This target, a STAS/SEC14 domain-containing protein from Burkholderiales, presents a patch of valine, leucine and methionine side chains bordered by acidic residues. A binder must cover the nonpolar surface without burying nearby carboxylates unpaired. The binder here is a nanobody (VHH).

Target sequence: MNEQVWVECVGDLIVARMRGTVSAQVLQDCQERVVTLARDSGRERVLYDALEMDPPSVDLTFEQRKLDAALGGLRLRRAIVVPNSRLAYLARLAFGEGEYRVFYSDMVAAVKWLSGSLPGV

Starting nanobody sequence: QVQLQESGGGLVQPGGSLRLSCAASGSILVILQSGWYRQAPGKQREQVATISFTGITNYADSVKGRFTISRDNAKNTVYLQMNSLKPEDTAVYYCNARLFSWSGRLTTSWGQGTQVTVSS

The predicted pose of the binder on its target:
């Protein structure tokens, strides 16, 4: 069972939650599920909940960066909620272009930021 | 723990109106979506209306134009205004909320339900 990753639509958000030590395969699966939901539902806001995630290696963060860069024309506002400064640093390595923001254990701020107006509307 | 309490149900004549309330309390960090569902005897529970944190609403086709979902964020309360009620609206109405609790966990909480009966 792939109990390390949950991806679902909640209201007008896509919520992607990760737990424990995450492999490159699990990251790819998570990203594919996020892209599929965004494309199929038209949702443009993603909340990455990494509060229970172990710090990934630097190599793994570059894998996530490649996955994030491959979004192409799919424009997503992404909030990444992390439990500590190490994961905050790694998240900033893992997310490159477009609209994203890292939140240090502040789920309320992340949701509020996600609920703001998107560019072009 | 998170607790949801419905109120406002009752007996009403066809064409009448009712307003349901659902008050959320407890260890709530942020509510992402609230909704109303209903279950008639012998039927499966069905979605009636939902409202997101940003105010985006969805309605079942059977209630569009008659029911309105709304929210008071300051009170953590969601409402269902039911107008032009029909006998087929008779059911137990449940509210739910999808939320992050104080633990940071994403969870779904349900109320116990309130009976709505539409009969002459």
């Amino acid at each position: 069972m792939n109990e390390q990753v949950w991806v679902e639509c909640v209201g007008d958000l896509i919520v992607a939650r990760m737990r424990g030590t995450v492999s490159a395969q699990v990251l790819q699966d998570c990203q594919e599920r996020v892209v599929t939901l965004a494309r199929d539902s038209g949702r443009e806001r993603v909340l990455y909940d990494a509060l229970e995630m172990d710090p990934p290696s630097v190599d793994l963060t570059f894998e996530q960066r490649k996955l994030d860069a491959a979004l192409g024309g799919l424009r997503l506002r992404r909030a990444i909620v992390v439990p500590n400064s190490r994961l905050a640093y790694l998240a900033r390595l893992a997310f490159g272009e477009g609209e994203y923001r890292v939140f240090y254990s502040d789920m309320v701020a992340a949701v509020k930021w996600l609920s703001g107006s998107l560019p072009g509307v | 723990q998170v607790q949801l309490q419905e109120s406002g149900g009752g007996l009403v004549q066809p064409g009448g109106s009712l307003r349901l309330s659902c008050a959320a309390s407890g260890s709530i960090l942020v509510i992402l979506q609230s909704g109303w569902y209903r279950q008639a005897p012998g039927k499966q529970r069905e979605q009636v209306a939902t409202i997101s944190f940003t105010g985006i609403t969805n309605y079942a086709d059977s209630v569009k134009g008659r029911f309105t979902i709304s929210r008071d964020n300051a009170k953590n309360t969601v409402y269902l205004q039911m107008n032009s009620l029909k006998p087929e609206d008779t059911a137990v109405y449940y509210c739910n909320a999808r939320l992050f609790s104080w633990s940071g966990r994403l969870t779904t909480s349900w109320g116990q339900g309130t009976q709505v009966t539409v009969s002459s």

All structures are models, and every gain, loss or tie in binding comes from calculation rather than experiment. Numbering is sequential along each chain and follows no antibody scheme. Replaced residues belong to the nanobody, and the residues they contact belong to the target. Each trial is compared with the working design, initially the starting sequence, and its replacements are carried forward only if it ranks better.

## Trial 1: L32V and S52K

L32 in CDR1 rests against V10, L13 and V111, while S52 in CDR2 lies on G11 and hydrogen-bonds to D12. With L32V and S52K, the nanobody is predicted to bind much more weakly. No reliable pose emerges. Valine may reach the nonpolar patch poorly, or lysine may be too long for the space beside G11.

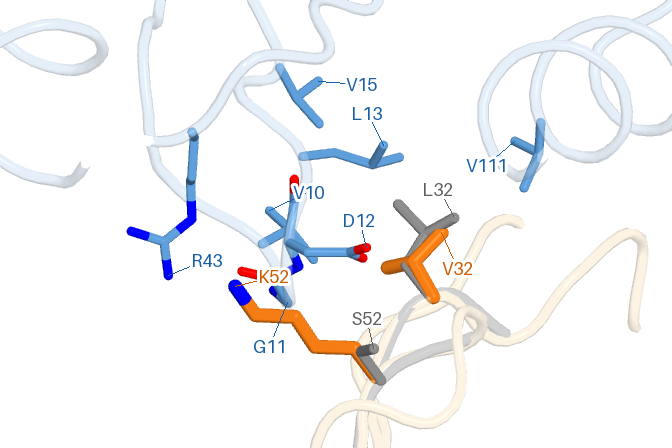
L32V and S52K near target V10, G11, D12 and V111, overlaid on the earlier pose, with old side chains gray, new ones orange and target residues blue. Here and below, any dashes link polar atoms that lie close in one sampled model; the discussion ignores those that don't recur across predictions.

## Trial 2: L32I and R98A

L32I alters the same nonpolar contact, and R98A replaces a CDR3 arginine that forms a salt bridge with E8 and lies across V10. The pair is strongly disfavored by the calculation. I32 keeps leucine's partners, but A98 only grazes V10, and the nanobody's S52 no longer packs against G11. The missing salt bridge is the likeliest cost.

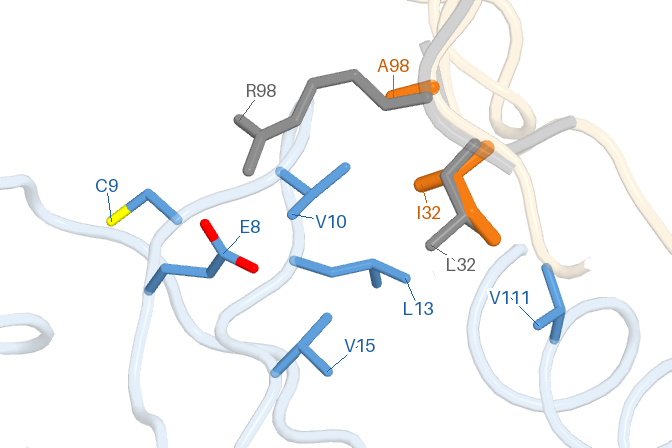
L32I and R98A with target E8, V10, L13 and V111.

## Trial 3: L29N, F100G and L106F

L29 in CDR1 contacts M107 and V108. In CDR3, F100 covers L47 and M107, while L106 skims E8, V10, V15 and R17. Replacing all three ranks far worse and leaves the binding mode uncertain. Glycine removes an entire ring from a nonpolar surface, a plausible cause that this combination cannot isolate.

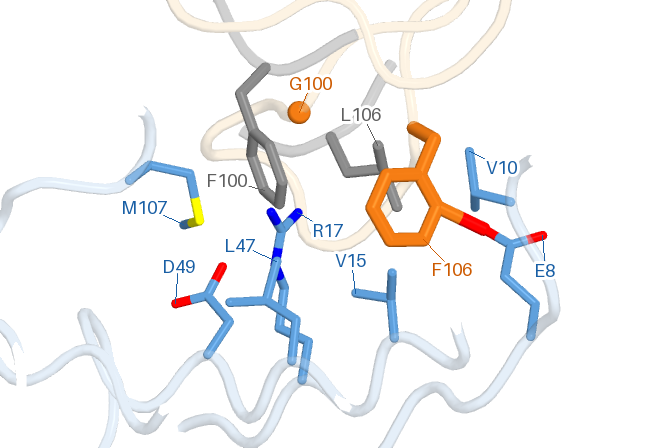
L106F and F100G near target V10, V15, L47 and M107.

## Trial 4: L29H, I56N and F100W

These replacements affect L29 on M107 and V108, the CDR2 residue I56 on D12, and F100 on L47 and M107. The variant underperforms badly in silico. H29 retains only M107, N56 adds a hydrogen bond to D12, and W100 adds contact with V15 and a hydrogen bond to D49. These largely reasonable contacts do not explain the result.

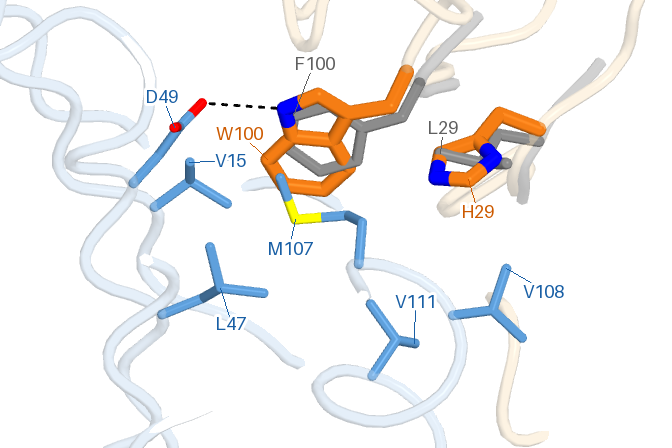
F100W and L29H with target V15, L47, D49 and M107.

## Trial 5: S52D and T54S

S52 and T54 in CDR2 both hydrogen-bond to D12, with S52 also touching G11 and T54 packing against D12 and S115. The variant is predicted to bind more tightly and becomes the working design.

D52 lies against G11 and D12 and hydrogen-bonds to the D12 backbone, although this brings like charges together. S54 hydrogen-bonds to both D12 and S115. Elsewhere, the nanobody's R105 gains a salt bridge with target E52 while approaching the positive R17, and L32 loses L13. The rearranged polar contacts may outweigh the repulsions, but neither replacement can be credited alone.

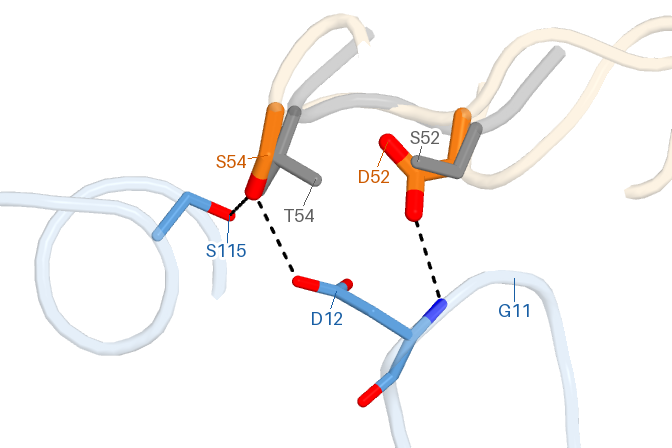
T54S and S52D with target G11, D12 and S115.

## Trial 6: L32I and Q33N

L32 now contacts V10 and V111, and its CDR1 neighbor Q33 rests on G11. The calculation heavily disfavors L32I with Q33N and finds no dependable pose. Both replacements preserve chemical character, so the cause may be shape: isoleucine branches closer to the backbone, and asparagine is shorter.

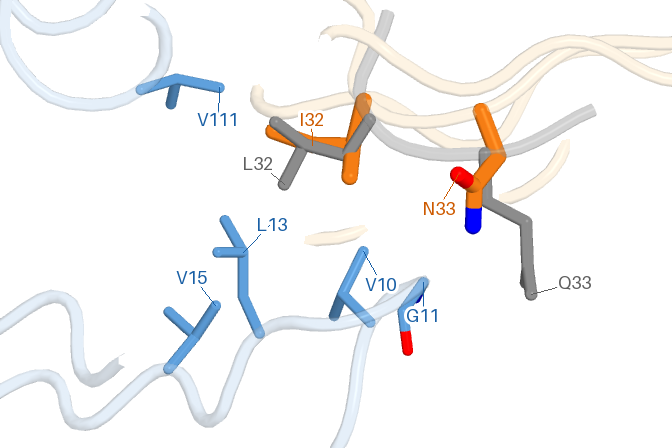
L32I and Q33N near target V10, G11 and V111.

## Trial 7: F100L and L106N

F100 sits on L47 and M107, whereas L106 makes only glancing contact with E8, V10 and V15. Much weaker binding is predicted after F100L and L106N. The complex cannot be modeled with confidence. Leucine may be a poor substitute for the flat ring, though a polar residue at 106 could also contribute.

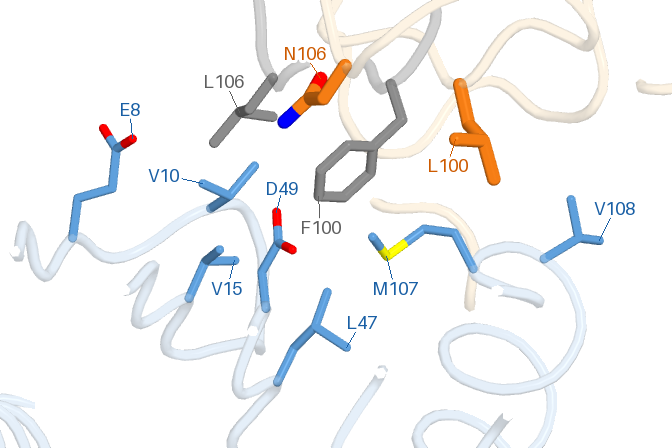
F100L and L106N near target V15, L47 and M107, overlaid on the earlier pose.

## Trial 8: L32N, S54G and L106V

This trial replaces L32 on V10 and V111, S54 with its hydrogen bonds to D12 and S115, and the marginally engaged L106. It ranks far below the working design, with no credible pose. An amide facing two valines is a likely liability, and glycine may loosen CDR2.

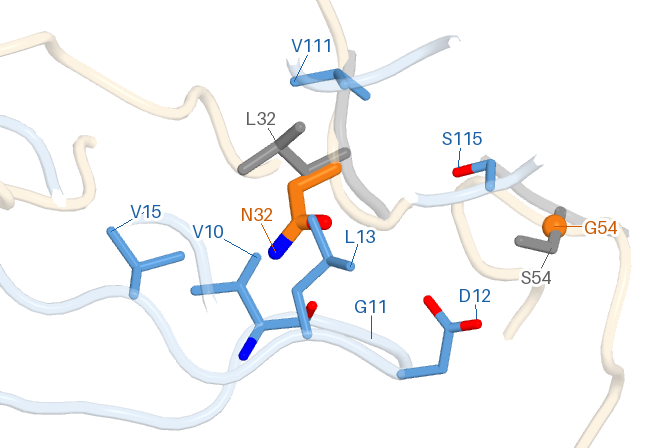
L32N and S54G near target V10, D12, V111 and S115, overlaid on the earlier pose.

## Trial 9: V30A, L32M and S54T

V30 in CDR1 contacts V111, L32 contacts V10 and V111, and S54 bonds to D12 and S115. In silico, the triple replacement underperforms by a wide margin. Its placement is unresolved. Threonine was accommodated at 54 in the starting design, so altered packing around V111 is the more likely cause.

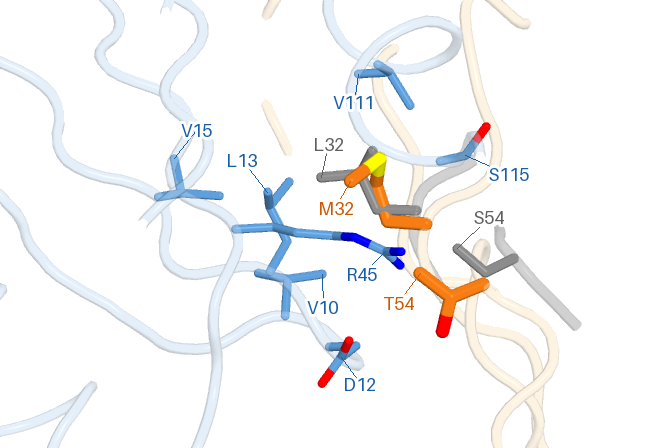
L32M and S54T near target V10, D12, V111 and S115.

## Trial 10: L29D, L32W and R98I

L29 touches V108, and L32 touches V10 and V111. R98 pairs with E8, covers V10 and hydrogen-bonds to the C9 backbone. The variant is predicted to bind far more weakly and has no well-defined pose. Isoleucine cannot reproduce arginine's polar contacts, tryptophan may crowd the valines, and aspartate puts charge beside a nonpolar helix face.

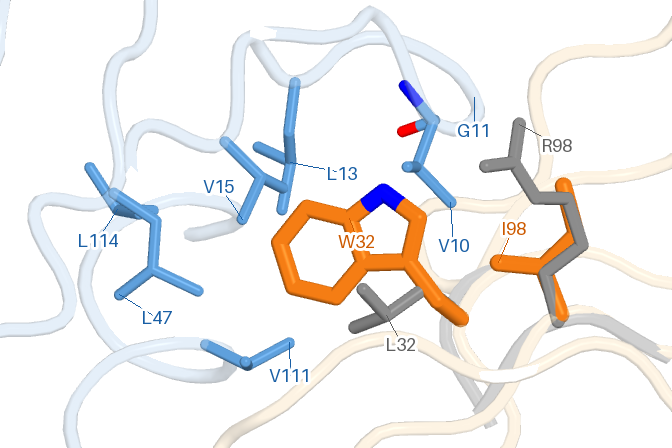
L32W and R98I near target V10, L13 and V111, overlaid on the earlier pose.

## Trial 11: D52S, F53L and F100Y

D52 contacts G11 and D12, F53 in CDR2 lies along V111, K112 and S115, and F100 covers L47 and M107. The three replacements leave the ranking about the same, and none is kept.

S52 retains only G11 and L53 only V111. Y100 preserves the ring's contacts and adds a hydrogen bond to D49, while the nanobody's R105 is no longer close to R17. Gains may offset losses, or each replacement may simply be tolerated.

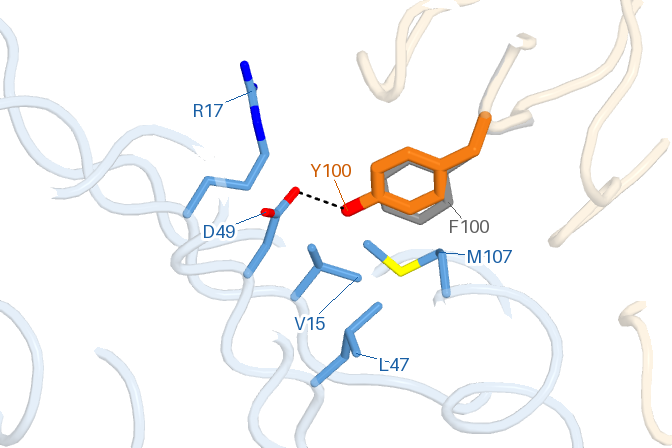
F100Y with target L47, D49 and M107.

## Trial 12: F53H, R98F and R105N

F53 rests on V111, K112 and S115, and R98 engages E8, C9 and V10. R105 in CDR3 pairs with E52 but lies near R17 and R19. This combination is sharply disfavored by the calculation, and no trustworthy pose results. Removing both salt-bridging arginines probably costs more than any relief from repulsion provides.

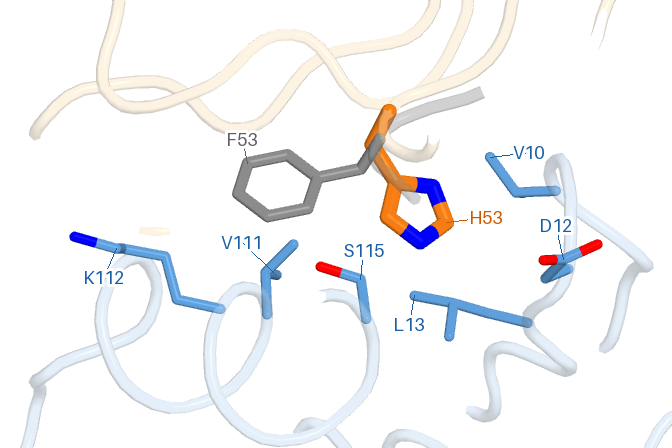
F53H near target V111, K112 and S115.

## Trial 13: S54G and R98G

Glycine replaces both S54, which bonds to D12 and S115, and R98, which holds E8, C9 and V10. The design ranks much worse. Its binding mode is undetermined, but neither glycine can make side-chain hydrogen bonds, and added loop flexibility may compound the loss.

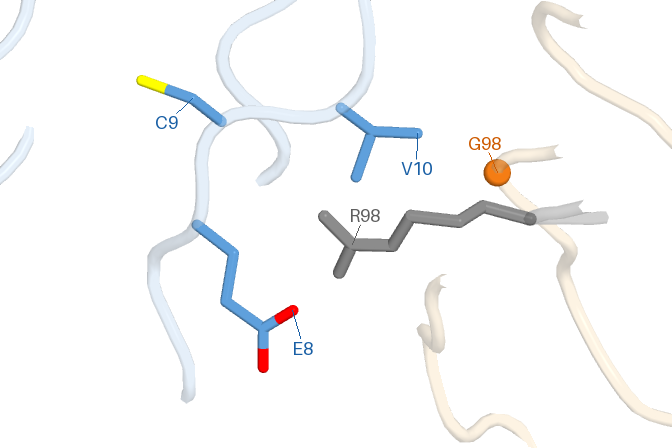
R98G near target E8, C9 and V10.

## Trial 14: F53Y and S54A

F53 packs along V111, K112 and S115, next to the hydrogen bonds from S54 to D12 and S115. Predicted binding is essentially unchanged by F53Y and S54A, and the working design stands. Y53 keeps the same partners, while A54 just brushes S115. The serine hydroxyl therefore seems dispensable here, which points toward R98G as the larger problem in trial 13.

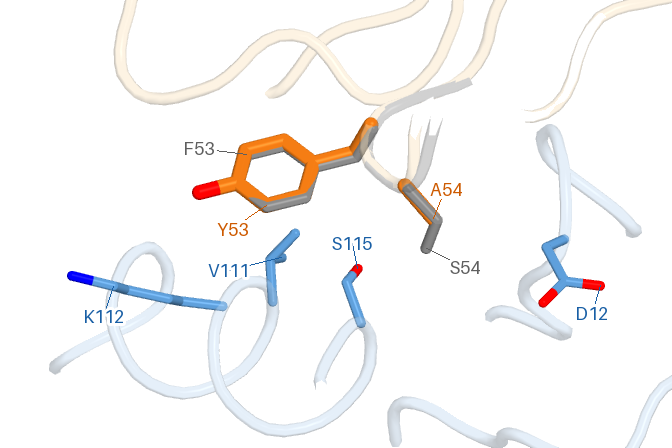
F53Y and S54A with target D12, V111, K112 and S115.

## Trial 15: L32E, I56V and L106F

L32 contacts V10 and V111, I56 rests on D12, and L106 lightly touches E8, V10 and V15. The calculation strongly disfavors the variant and cannot place it reliably. A carboxylate pressed against valines would be costly to desolvate, making L32E the main suspect.

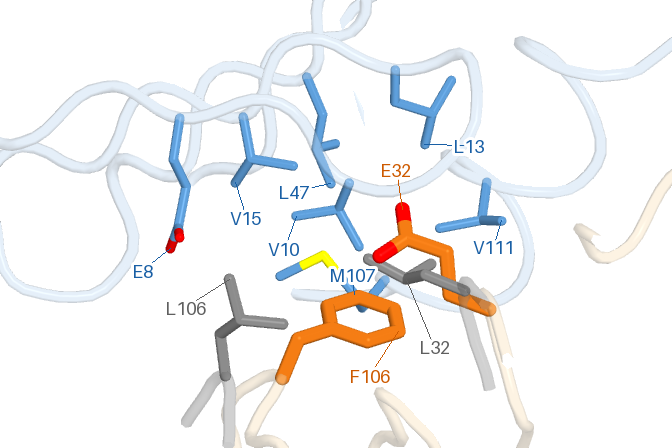
L32E and L106F near target E8, V10, V15 and V111, overlaid on the earlier pose.

## Trial 16: L29W and F100I

L29 lies against V108, and F100 against L47 and M107. With L29W and F100I, the design markedly underperforms in silico. No convincing pose is found. Both positions remain nonpolar, suggesting a problem of shape, either excess bulk at 29 or the missing ring at 100.

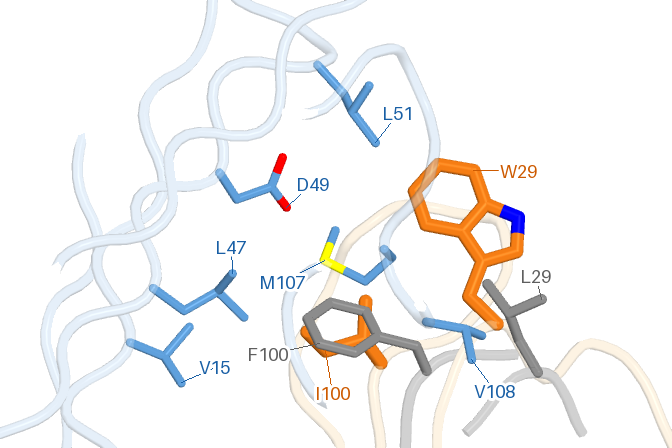
F100I and L29W near target L47, M107 and V108.

## Trial 17: L29N, D52A and G104N

L29 contacts V108, D52 lies on G11 and bonds to the backbone of the like-charged D12, and G104 in CDR3 scarcely reaches D49. The variant ranks better, and all three replacements enter the working design.

N104 packs against L51 and M107 and hydrogen-bonds to the backbone of target S105. A52 keeps G11 without placing a charge beside D12. N29 only skims M107 and V108, while the nanobody's V30 gains V108. The new CDR3 contacts and reduced repulsion are both plausible contributors. Because L29N is tolerated here, the result in trial 3 more likely reflects F100G or L106F.

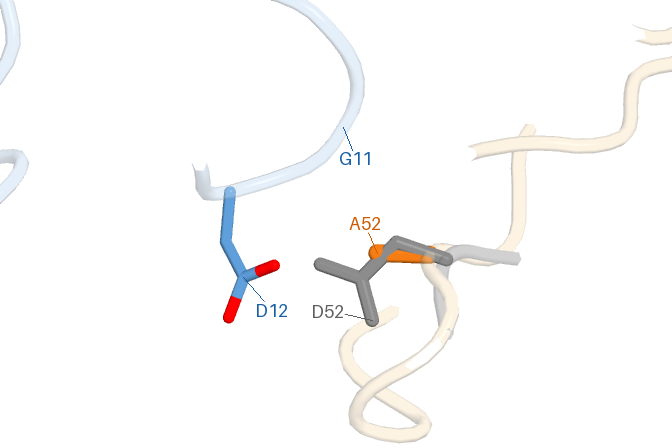
D52A with target G11 and D12.

## Trial 18: Q33N, F53L and R98A

Q33 rests on G11, F53 on V111, K112 and S115, and R98 on V10 with its salt bridge to E8. The variant is predicted to bind much more weakly. It adopts a different pose, in which N33 bonds to D12 and touches L13, L53 keeps V111 and K112, and A98 contacts V10 alone. Since F53L was tolerated in trial 11, the lost salt bridge or Q33N is the more probable cause.

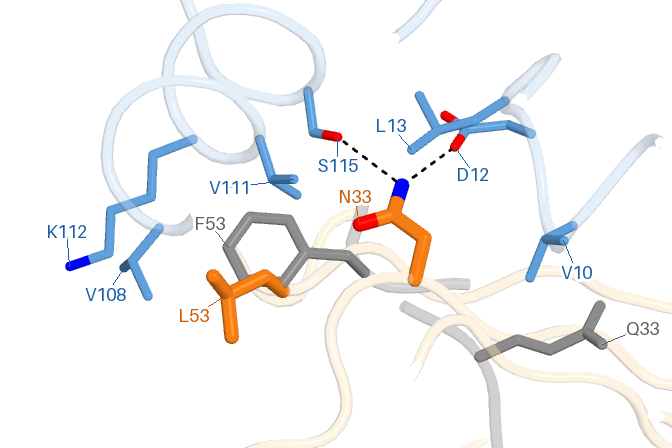
F53L and Q33N with target D12, L13, V111 and K112.

## The resulting design

The best design overall comes from trial 17 and carries L29N, S52A, T54S and G104N relative to the start. It ranks far better than the starting nanobody, and its interface is modeled with confidence.

Final nanobody sequence: QVQLQESGGGLVQPGGSLRLSCAASGSINVILQSGWYRQAPGKQREQVATIAFSGITNYADSVKGRFTISRDNAKNTVYLQMNSLKPEDTAVYYCNARLFSWSNRLTTSWGQGTQVTVSS

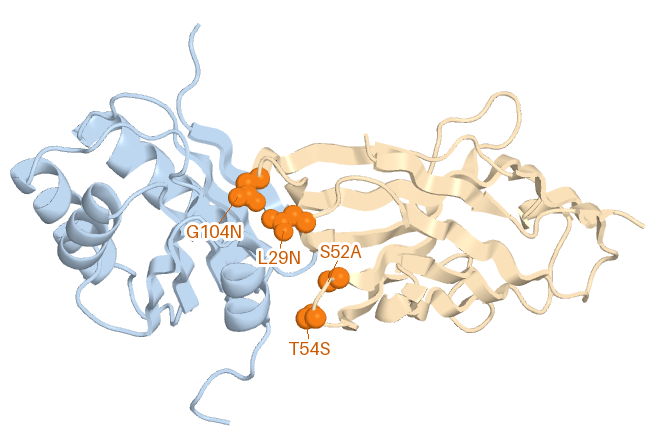
The whole final complex, with the target pale blue, the nanobody pale orange and side chains that differ from the start as orange spheres.

## What the target asks of a binder

The predictions favor nonpolar coverage of target V10, L47, M107, V108 and V111, supplied by the nanobody's V30, L32, F53 and F100, with R98 pairing with target E8. Every variant replacing L32 or R98 ranks far worse, even with isoleucine at 32, although none changes either residue alone. Position 100 appears to need a phenyl-sized ring: tyrosine is tolerated, whereas glycine, leucine, isoleucine and tryptophan occur only in strongly disfavored variants. Position 53 is more permissive, accepting tyrosine or leucine in the combinations tested.

Around target G11 and D12, the calculations favor keeping Q33 and using small side chains at 52 and 54, such as alanine and serine. Asparagine at 104 extends the modeled interface to target L51 and the S105 backbone, and position 29 need not be hydrophobic. The replacements to avoid are those that put charge or polarity against the valine patch, remove the partner of E8, strip the ring from position 100 or place a long side chain beside G11.